The target was myoglobin from Aptenodytes forsteri.

Target sequence: GLNDQEWQQVLTMWGKVESDLAGHGHAVLMRLFKSHPETMDRFDKFRGLKTPDEMRGSEDMKKHGVTVLTLGQILKKKGHHEAELKPLSQTHATKHKVPVKYLEFISEAIMKVIAQKHASNFGADAQEAMKKALELFRNDMASKYKEFGFQG

Starting binder sequence: MTREEIRALARKVLEEKLEKNKEKIERLLRENPNKAVQLMIMLDLETGEVNVLVRVNEDDPSIPPVIIDIEEEENDVTIFMRMIRQ

Predicted complex (target, then binder):
């Protein structure tokens, strides 16, 4: 788990993400789709994006990015997130069928976007703390997937 | 790299990935005669990583057959090729 100082670093950095949630969210999805373009096909609303300009200007990508970054509500619980995680894991397992591997891809995208946008404030300690927080989230999601019978 | 060198690299990668995926593309075109097949290539100029997707879309003739999109700030190149059955 994370100690108090590690959680402080996570939440301080997440405050910067929240200053422009739509911009960060869109950038996260752009990075995700560039690194793992197969993820783009998993979502019907993104299958119609046929050009780089359409991706760049997509309001649906901005909206979904903001939804992805509601992860911040879970981070604010500092690991005490059972109540928040349960409905999220149910939706991802049963409705969206999001594999655990895609959560890894999203975590990678979040790390890269933060590093790119906030390099001067995202040093080695903050990066390690954020990795640990995202890994805790993914591990707890995977555990919930098994409870629901979703292989992930 | 100059913009011209990036475009030349993009064309070489496009040729390679088109050939590598030739059978899949031809199959998808046969199976979807009134649609388009799209080859999407994402090239990371910093790492050299290349990621490829082949998919079927509704055809849109207003879109150029090949788009090479250079994002200098992100050090990325995106290549979209739209193919239709003759």
């Amino acid at each position: 788990g994370l100690n108090d100082q590690e959680w402080q670093q996570v939440l301080t950095m997440w405050g910067k993400v929240e200053s422009d949630l739509a911009g960060h969210g869109h950038a996260v999805l752009m990075r995700l789709f560039k690194s793992h373009p197969e993820t783009m096909d998993r979502f019907d609303k993104f299958r119609g994006l046929k050009t780089p300009d359409e991706m760049r200007g997509s309001e649906d990508m901005k909206k979904h990015g903001v939804t992805v970054l509601t992860l911040g509500q879970i981070l604010k619980k500092k690991g005490h997130h059972e109540a928040e995680l349960k409905p999220l894991s149910q939706t991802h397992a049963t409705k969206h069928k999001v594999p655990v591997k895609y959560l890894e891809f999203i975590s990678e995208a979040i790390m890269k976007v933060i590093a790119q946008k906030h390099a001067s404030n995202f040093g080695a300690d903050a990066q390690e703390a954020m990795k640990k927080a995202l890994e805790l989230f993914r591990n707890d999601m995977a555990s919930k997937y098994k409870e629901f019978g979703f292989q992930g | 790299m100059t913009r011209e060198e990036i475009r030349a690299l993009a064309r070489k990668v496009l040729e390679e990935k088109l050939e590598k995926n030739k059978e899949k593309i031809e199959r998808l075109l046969r199976e979807n005669p009134n649609k388009a097949v799209q080859l999407m290539i994402m090239l990371d100029l910093e790492t050299g990583e290349v990621n490829v997707l082949v998919r079927v879309n509704e055809d849109d003739p207003s879109i150029p057959p090949v788009i090479i999109d250079i994002e200098e700030e992100e050090n990325d190149v995106t290549i979209f090729m739209r193919m239709i059955r003759q």

Every structure and binding outcome described here was computed rather than measured.

## Step 1: R55I

Binder Arg55, on strand 2, hydrogen-bonded to the backbone of target Leu49. The predicted verdict on R55I was that it strongly destabilized binding, so the start remained the running best. Ile55 only grazed target Arg47, and two salt bridges elsewhere disappeared. Isoleucine's side chain cannot donate a hydrogen bond, which probably explained part of the loss.

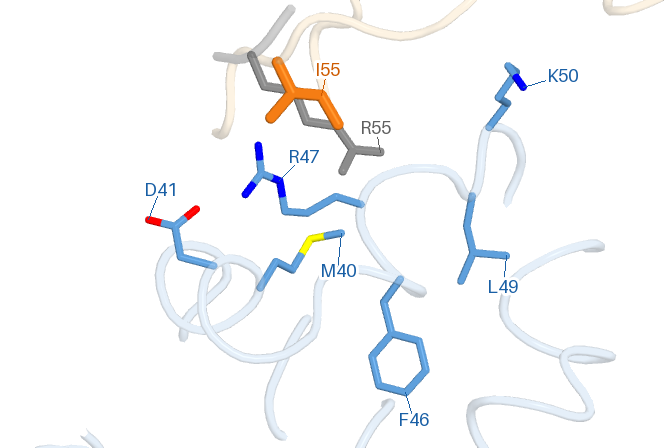
R55I is shown with the old side chain in gray, the new one in orange, and target residues including Arg47 and Leu49 in blue. In every panel, a dashed line is a polar contact in that particular model; only those that persist from model to model count as bonds in the text.

## Step 2: N57W

Binder Asn57, also on strand 2, rested against target Lys50. In modelled binding, the N57W variant fell far short of the running best and was dropped. Trp57 still touched that lysine, but binder Glu71 lost its salt bridge to target Lys34. The bulky ring may have disturbed how the binder sat.

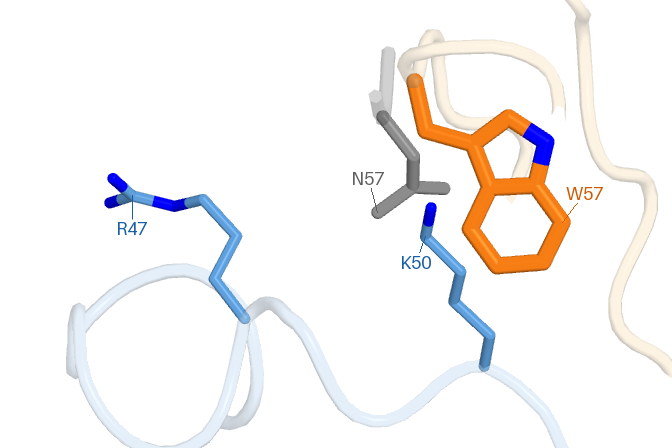
N57W is shown beside target Arg47 and Lys50.

## Step 3: E58T

Binder Glu58 lay in a loop, in only faint contact with target Lys50. Carrying E58T, the computed complex appeared far less stable than the running best, and Glu58 was kept. The variant could not be placed reliably on the target. Losing a negative charge near a lysine may have mattered, but so slight a contact did not explain so large an effect.

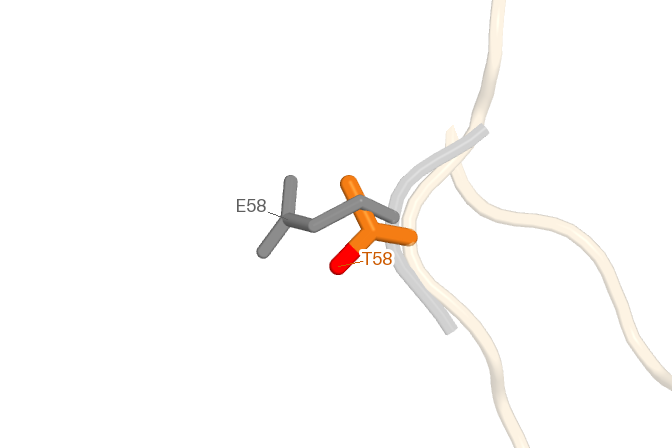
E58T is shown with no target residue near enough to be drawn.

## Step 4: F80Y

Binder Phe80, on strand 4, lay across target Lys50, Thr51 and Pro52. In mutant F80Y, predicted binding was roughly preserved, and the running best stood. Tyr80 covered the same three residues, suggesting that the added hydroxyl was tolerated but contributed little.

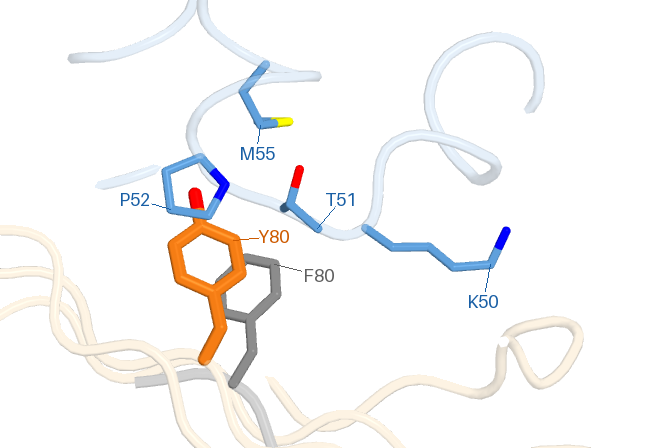
F80Y is shown with target Lys50, Thr51, Pro52 and Met55.

## Step 5: I63D

Binder Ile63 reached from a loop to touch target Lys50 and Thr51. I63D greatly weakened predicted affinity and was set aside. No dependable bound arrangement emerged, so the new contacts were unknown. A short, charged side chain was probably a poor substitute for nonpolar packing against this target loop.

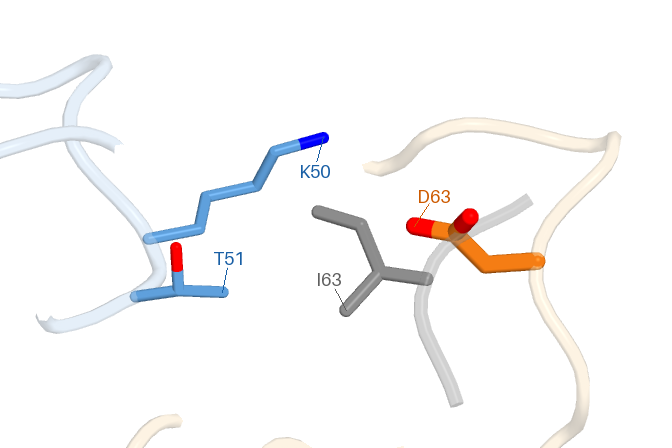
I63D is shown near target Lys50 and Thr51.

## Step 6: I67N

Binder Ile67, on strand 3, sat against target Thr51 and Pro52. Next to the running best, the I67N variant was expected to bind far worse, and it was discarded. Its position on the target was uncertain. A proline ring offers a nonpolar surface, which likely suited isoleucine better than a polar amide.

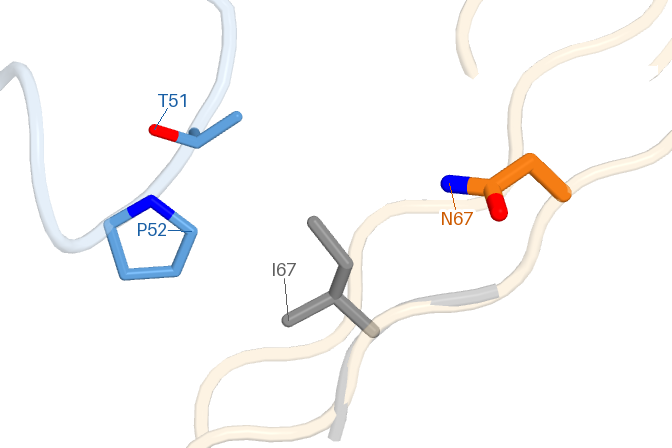
The I67N variant is laid onto the earlier design's pose, beside target Thr51 and Pro52.

## Step 7: M42L

Binder Met42, on strand 1, leaned on target Lys34. The computed verdict on M42L was a severe destabilization of binding, so methionine stayed. The variant had no trustworthy placement. Both side chains are hydrophobic, which pointed to shape: leucine is shorter and branched, and may have fitted this surface poorly.

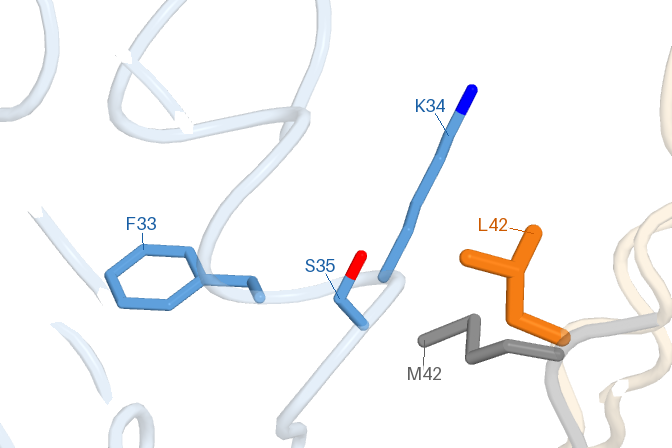
The M42L variant is overlaid on the earlier design's pose, with target Phe33, Lys34 and Ser35.

## Step 8: I63V

I63V removed one carbon from binder Ile63, the loop residue against target Lys50 and Thr51. The variant's predicted binding paralleled that of the running best, which was retained. Val63 touched only target Thr51, while binder Asp60 picked up contact with target Lys50. A smaller nonpolar residue seemed adequate, perhaps because its neighbor compensated.

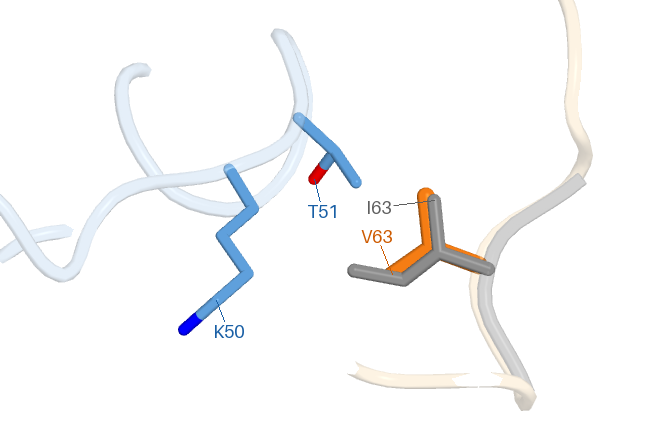
I63V is shown next to target Lys50 and Thr51.

## Step 9: E71D

Binder Glu71, on strand 3, formed salt bridges with target Lys34 and Arg56. With E71D, the modelled complex appeared more stable than the running best and took its place. Asp71 kept only the bridge to target Lys34, and binder Asp76 now also packed against that lysine. The shorter acid may have allowed a closer fit around the lysine that outweighed the lost bridge.

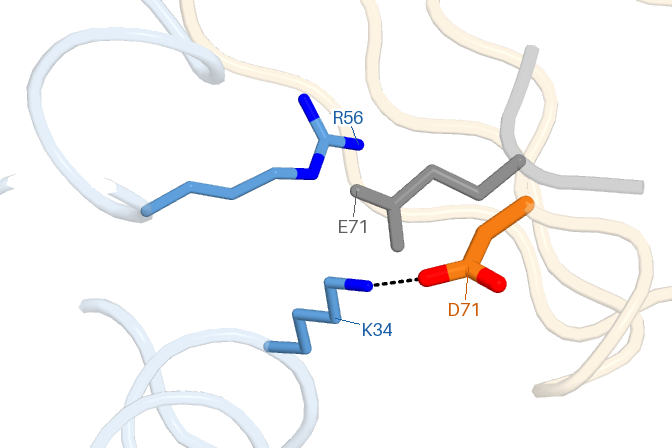
E71D is shown with target Lys34 and Arg56.

## Step 10: D69E

Binder Asp69, on strand 3, touched target Pro52 and paired with target Arg56, close to the like charge of target Asp53. In mutant D69E, predicted binding was diminished, and aspartate was retained. Glu69 had the same partners, so the contacts did not explain the decline. One possibility was that a more flexible side chain cost more to hold in place.

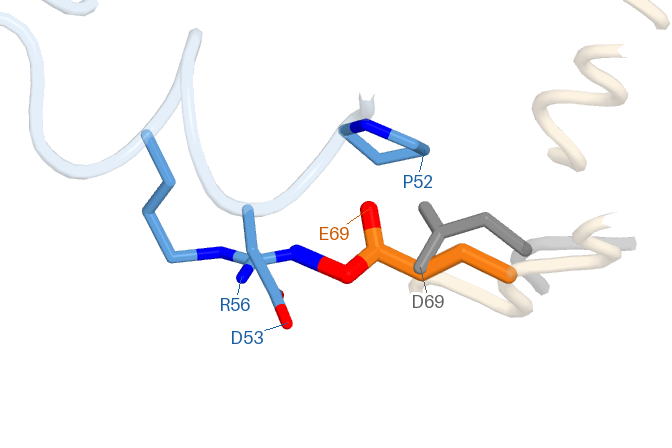
D69E is shown among target Pro52, Asp53 and Arg56.

## Step 11: I63D

I63D was next made in the design carrying E71D, where binder Ile63 still lay against target Lys50 and Thr51. The mutation weakened computed affinity and was not kept. This time the contacts could be read: Asp63 formed a salt bridge with target Lys50 but sat near negatively charged target Glu54, and binder Thr78 lost contact with target Pro52. Repulsion and lost packing probably cost more than the bridge returned.

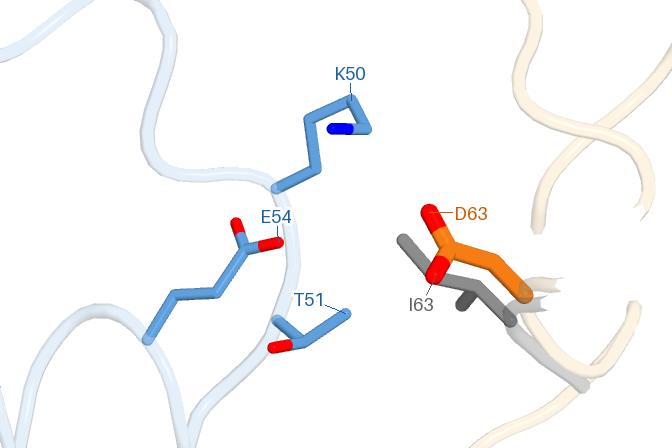
I63D is shown with target Lys50, Thr51 and Glu54.

## Step 12: D76E

Binder Asp76, on strand 4, both packed against target Lys34 and formed a salt bridge with it. Beside the running best, the D76E variant was predicted to bind about equally well and was not adopted. Glu76 bridged to target Arg31 and Lys34 but gave up the packing, apparently an even trade.

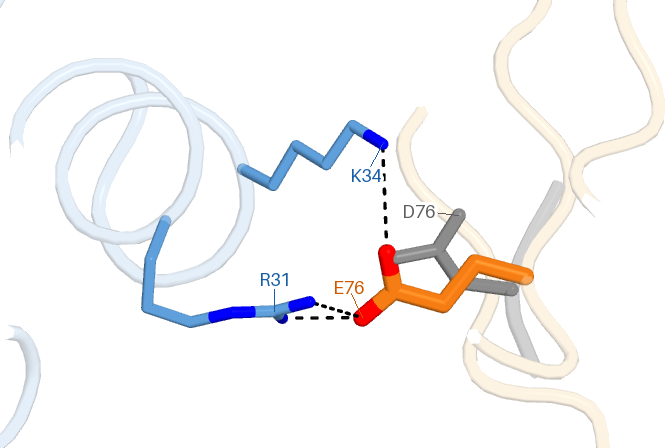
D76E is shown beside target Arg31 and Lys34.

## Step 13: N57I

N57I put a branched hydrophobic residue where binder Asn57 met target Lys50. The predicted verdict was that it stabilized binding, and E71D+N57I became the running best. Ile57 kept the contact, the backbone of binder Glu58 gained a hydrogen bond to target Lys50, and binder Phe80 reached target Met55. Isoleucine plausibly suited the hydrocarbon part of the lysine while being compact enough, unlike tryptophan, to let neighboring residues settle.

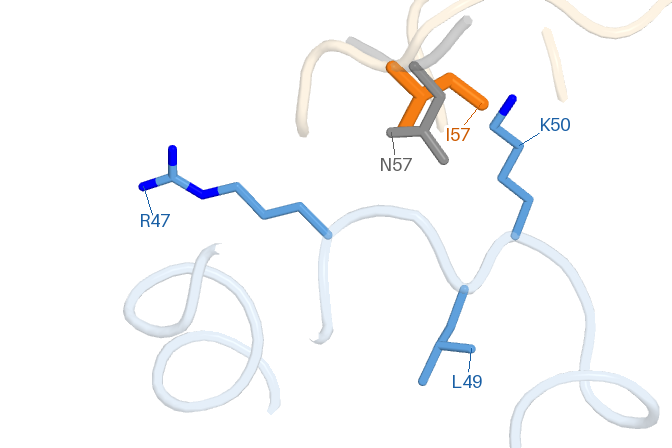
N57I is shown with target Arg47, Leu49 and Lys50.

## Step 14: R55D

R55D reversed the charge of binder Arg55, which hydrogen-bonded to the backbone of target Leu49. In computed binding, the variant underperformed the running best by a wide margin, and arginine stayed. Asp55 formed a salt bridge with target Arg47, but the backbone bond was gone and binder Leu53 no longer touched target Pro37. Together with R55I, this suggested that the position needed arginine's reach and its ability to donate hydrogen bonds.

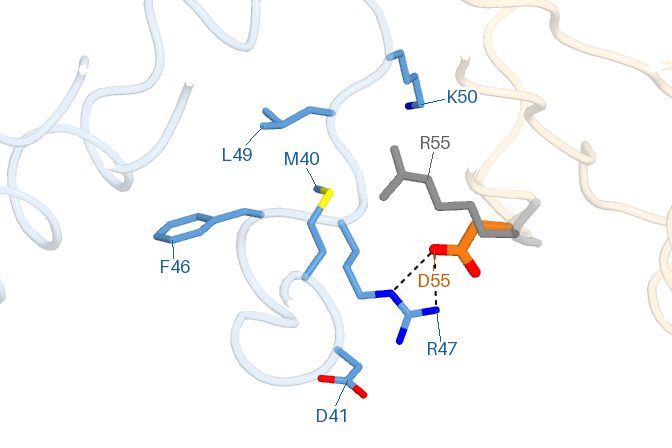
R55D is shown with target residues including Asp41, Arg47 and Leu49.

## Step 15: N51S

Binder Asn51, on strand 2, hydrogen-bonded to the backbone of target Lys34 and Ser35 and touched target Ser35 and Pro37. Carrying N51S, the modelled complex appeared about as stable as the running best, which was unchanged. Ser51 kept all of these contacts except the bond to target Lys34. Gains and losses elsewhere may have balanced: for example, binder Asp44 paired with target Arg31, while binder Glu74 lost its hydrogen bond to target Gln116.

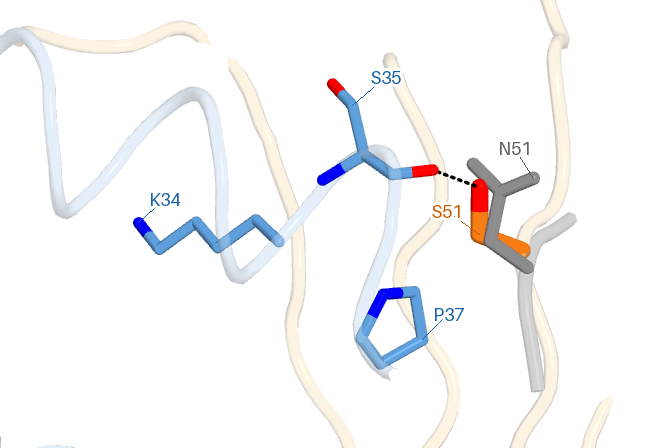
N51S is shown near target Lys34, Ser35 and Pro37.

## Step 16: M42F

M42F placed an aromatic ring where binder Met42 touched target Lys34. In this mutant, predicted binding was enhanced, and the mutation joined the running best. Phe42 kept the lysine contact and extended to target Pro37. Given the result with leucine, the likely advantage was the ring's reach and broad face rather than hydrophobicity alone.

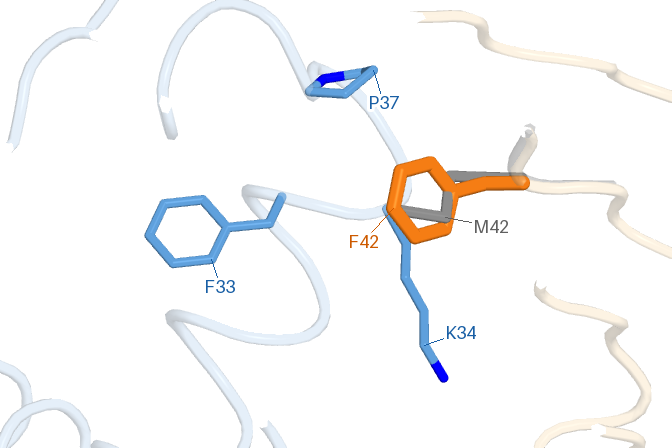
M42F is shown with target Phe33, Lys34 and Pro37.

## Step 17: F80M

Binder Phe80 by now contacted target Lys50, Thr51, Pro52 and Met55. F80M left expected affinity essentially as it was, so phenylalanine remained. Met80 touched only target Thr51 and Pro52, while binder Arg55 gained a salt bridge to target Asp41 and a hydrogen bond to the backbone of target Arg47. Those gains may have offset the reduced packing.

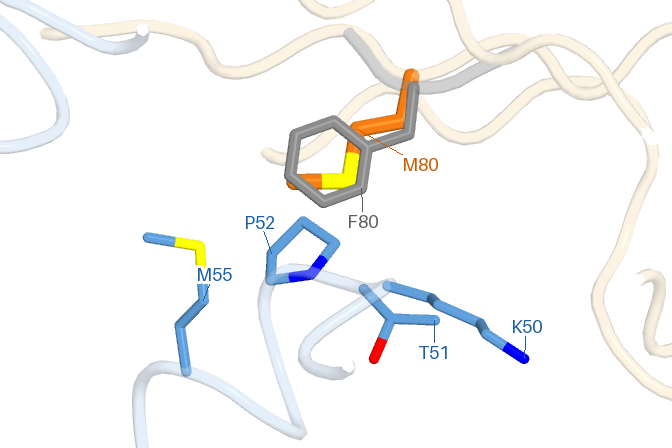
F80M is shown beside target Lys50, Thr51, Pro52 and Met55.

## The final design and what the predictions favored

The best design overall was M42F+N57I+E71D. It was predicted to bind far better than the start, and its interface was modelled with confidence.

Final binder sequence: MTREEIRALARKVLEEKLEKNKEKIERLLRENPNKAVQLMIFLDLETGEVNVLVRVIEDDPSIPPVIIDIDEEENDVTIFMRMIRQ

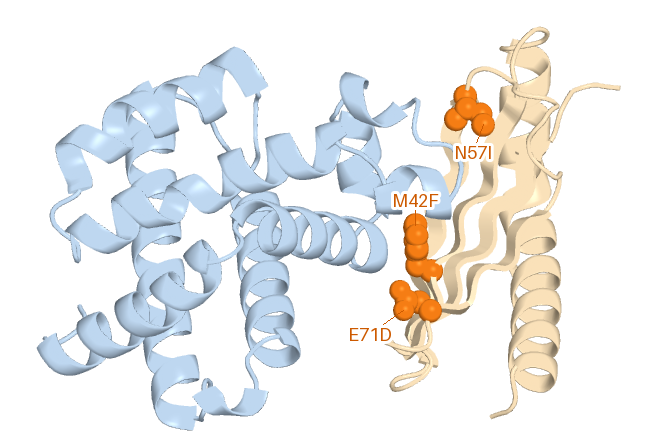
The whole final complex is shown with the target in pale blue, the binder in pale orange, and the side chains that differ from the start as orange spheres.

The predictions favored nonpolar side chains along the target loop at Lys50 and Thr51 and the adjoining Pro52. On the binder, this meant isoleucine at 57 and 67, isoleucine or valine at 63, and phenylalanine, tyrosine or methionine at 80. Against target Lys34 and Pro37, phenylalanine was the preferred residue at binder position 42.

Among polar contacts, they favored binder Arg55 reaching the backbone of target Leu49, and asparagine or serine at binder position 51 bonding to the backbone around target Ser35. Acidic residues suited target Arg31, Lys34 and Arg56, with aspartate preferred at binder positions 69 and 71 and either acid accepted at 76.

The binder changes to avoid, by these predictions, were aspartate at 63 or asparagine at 67 in place of nonpolar packing, tryptophan at 57, leucine at 42, isoleucine or aspartate at 55, and, for unclear reasons, threonine at 58. At positions 55 and 63, a new salt bridge did not appear to repay the loss of a backbone hydrogen bond or a well-fitted nonpolar contact.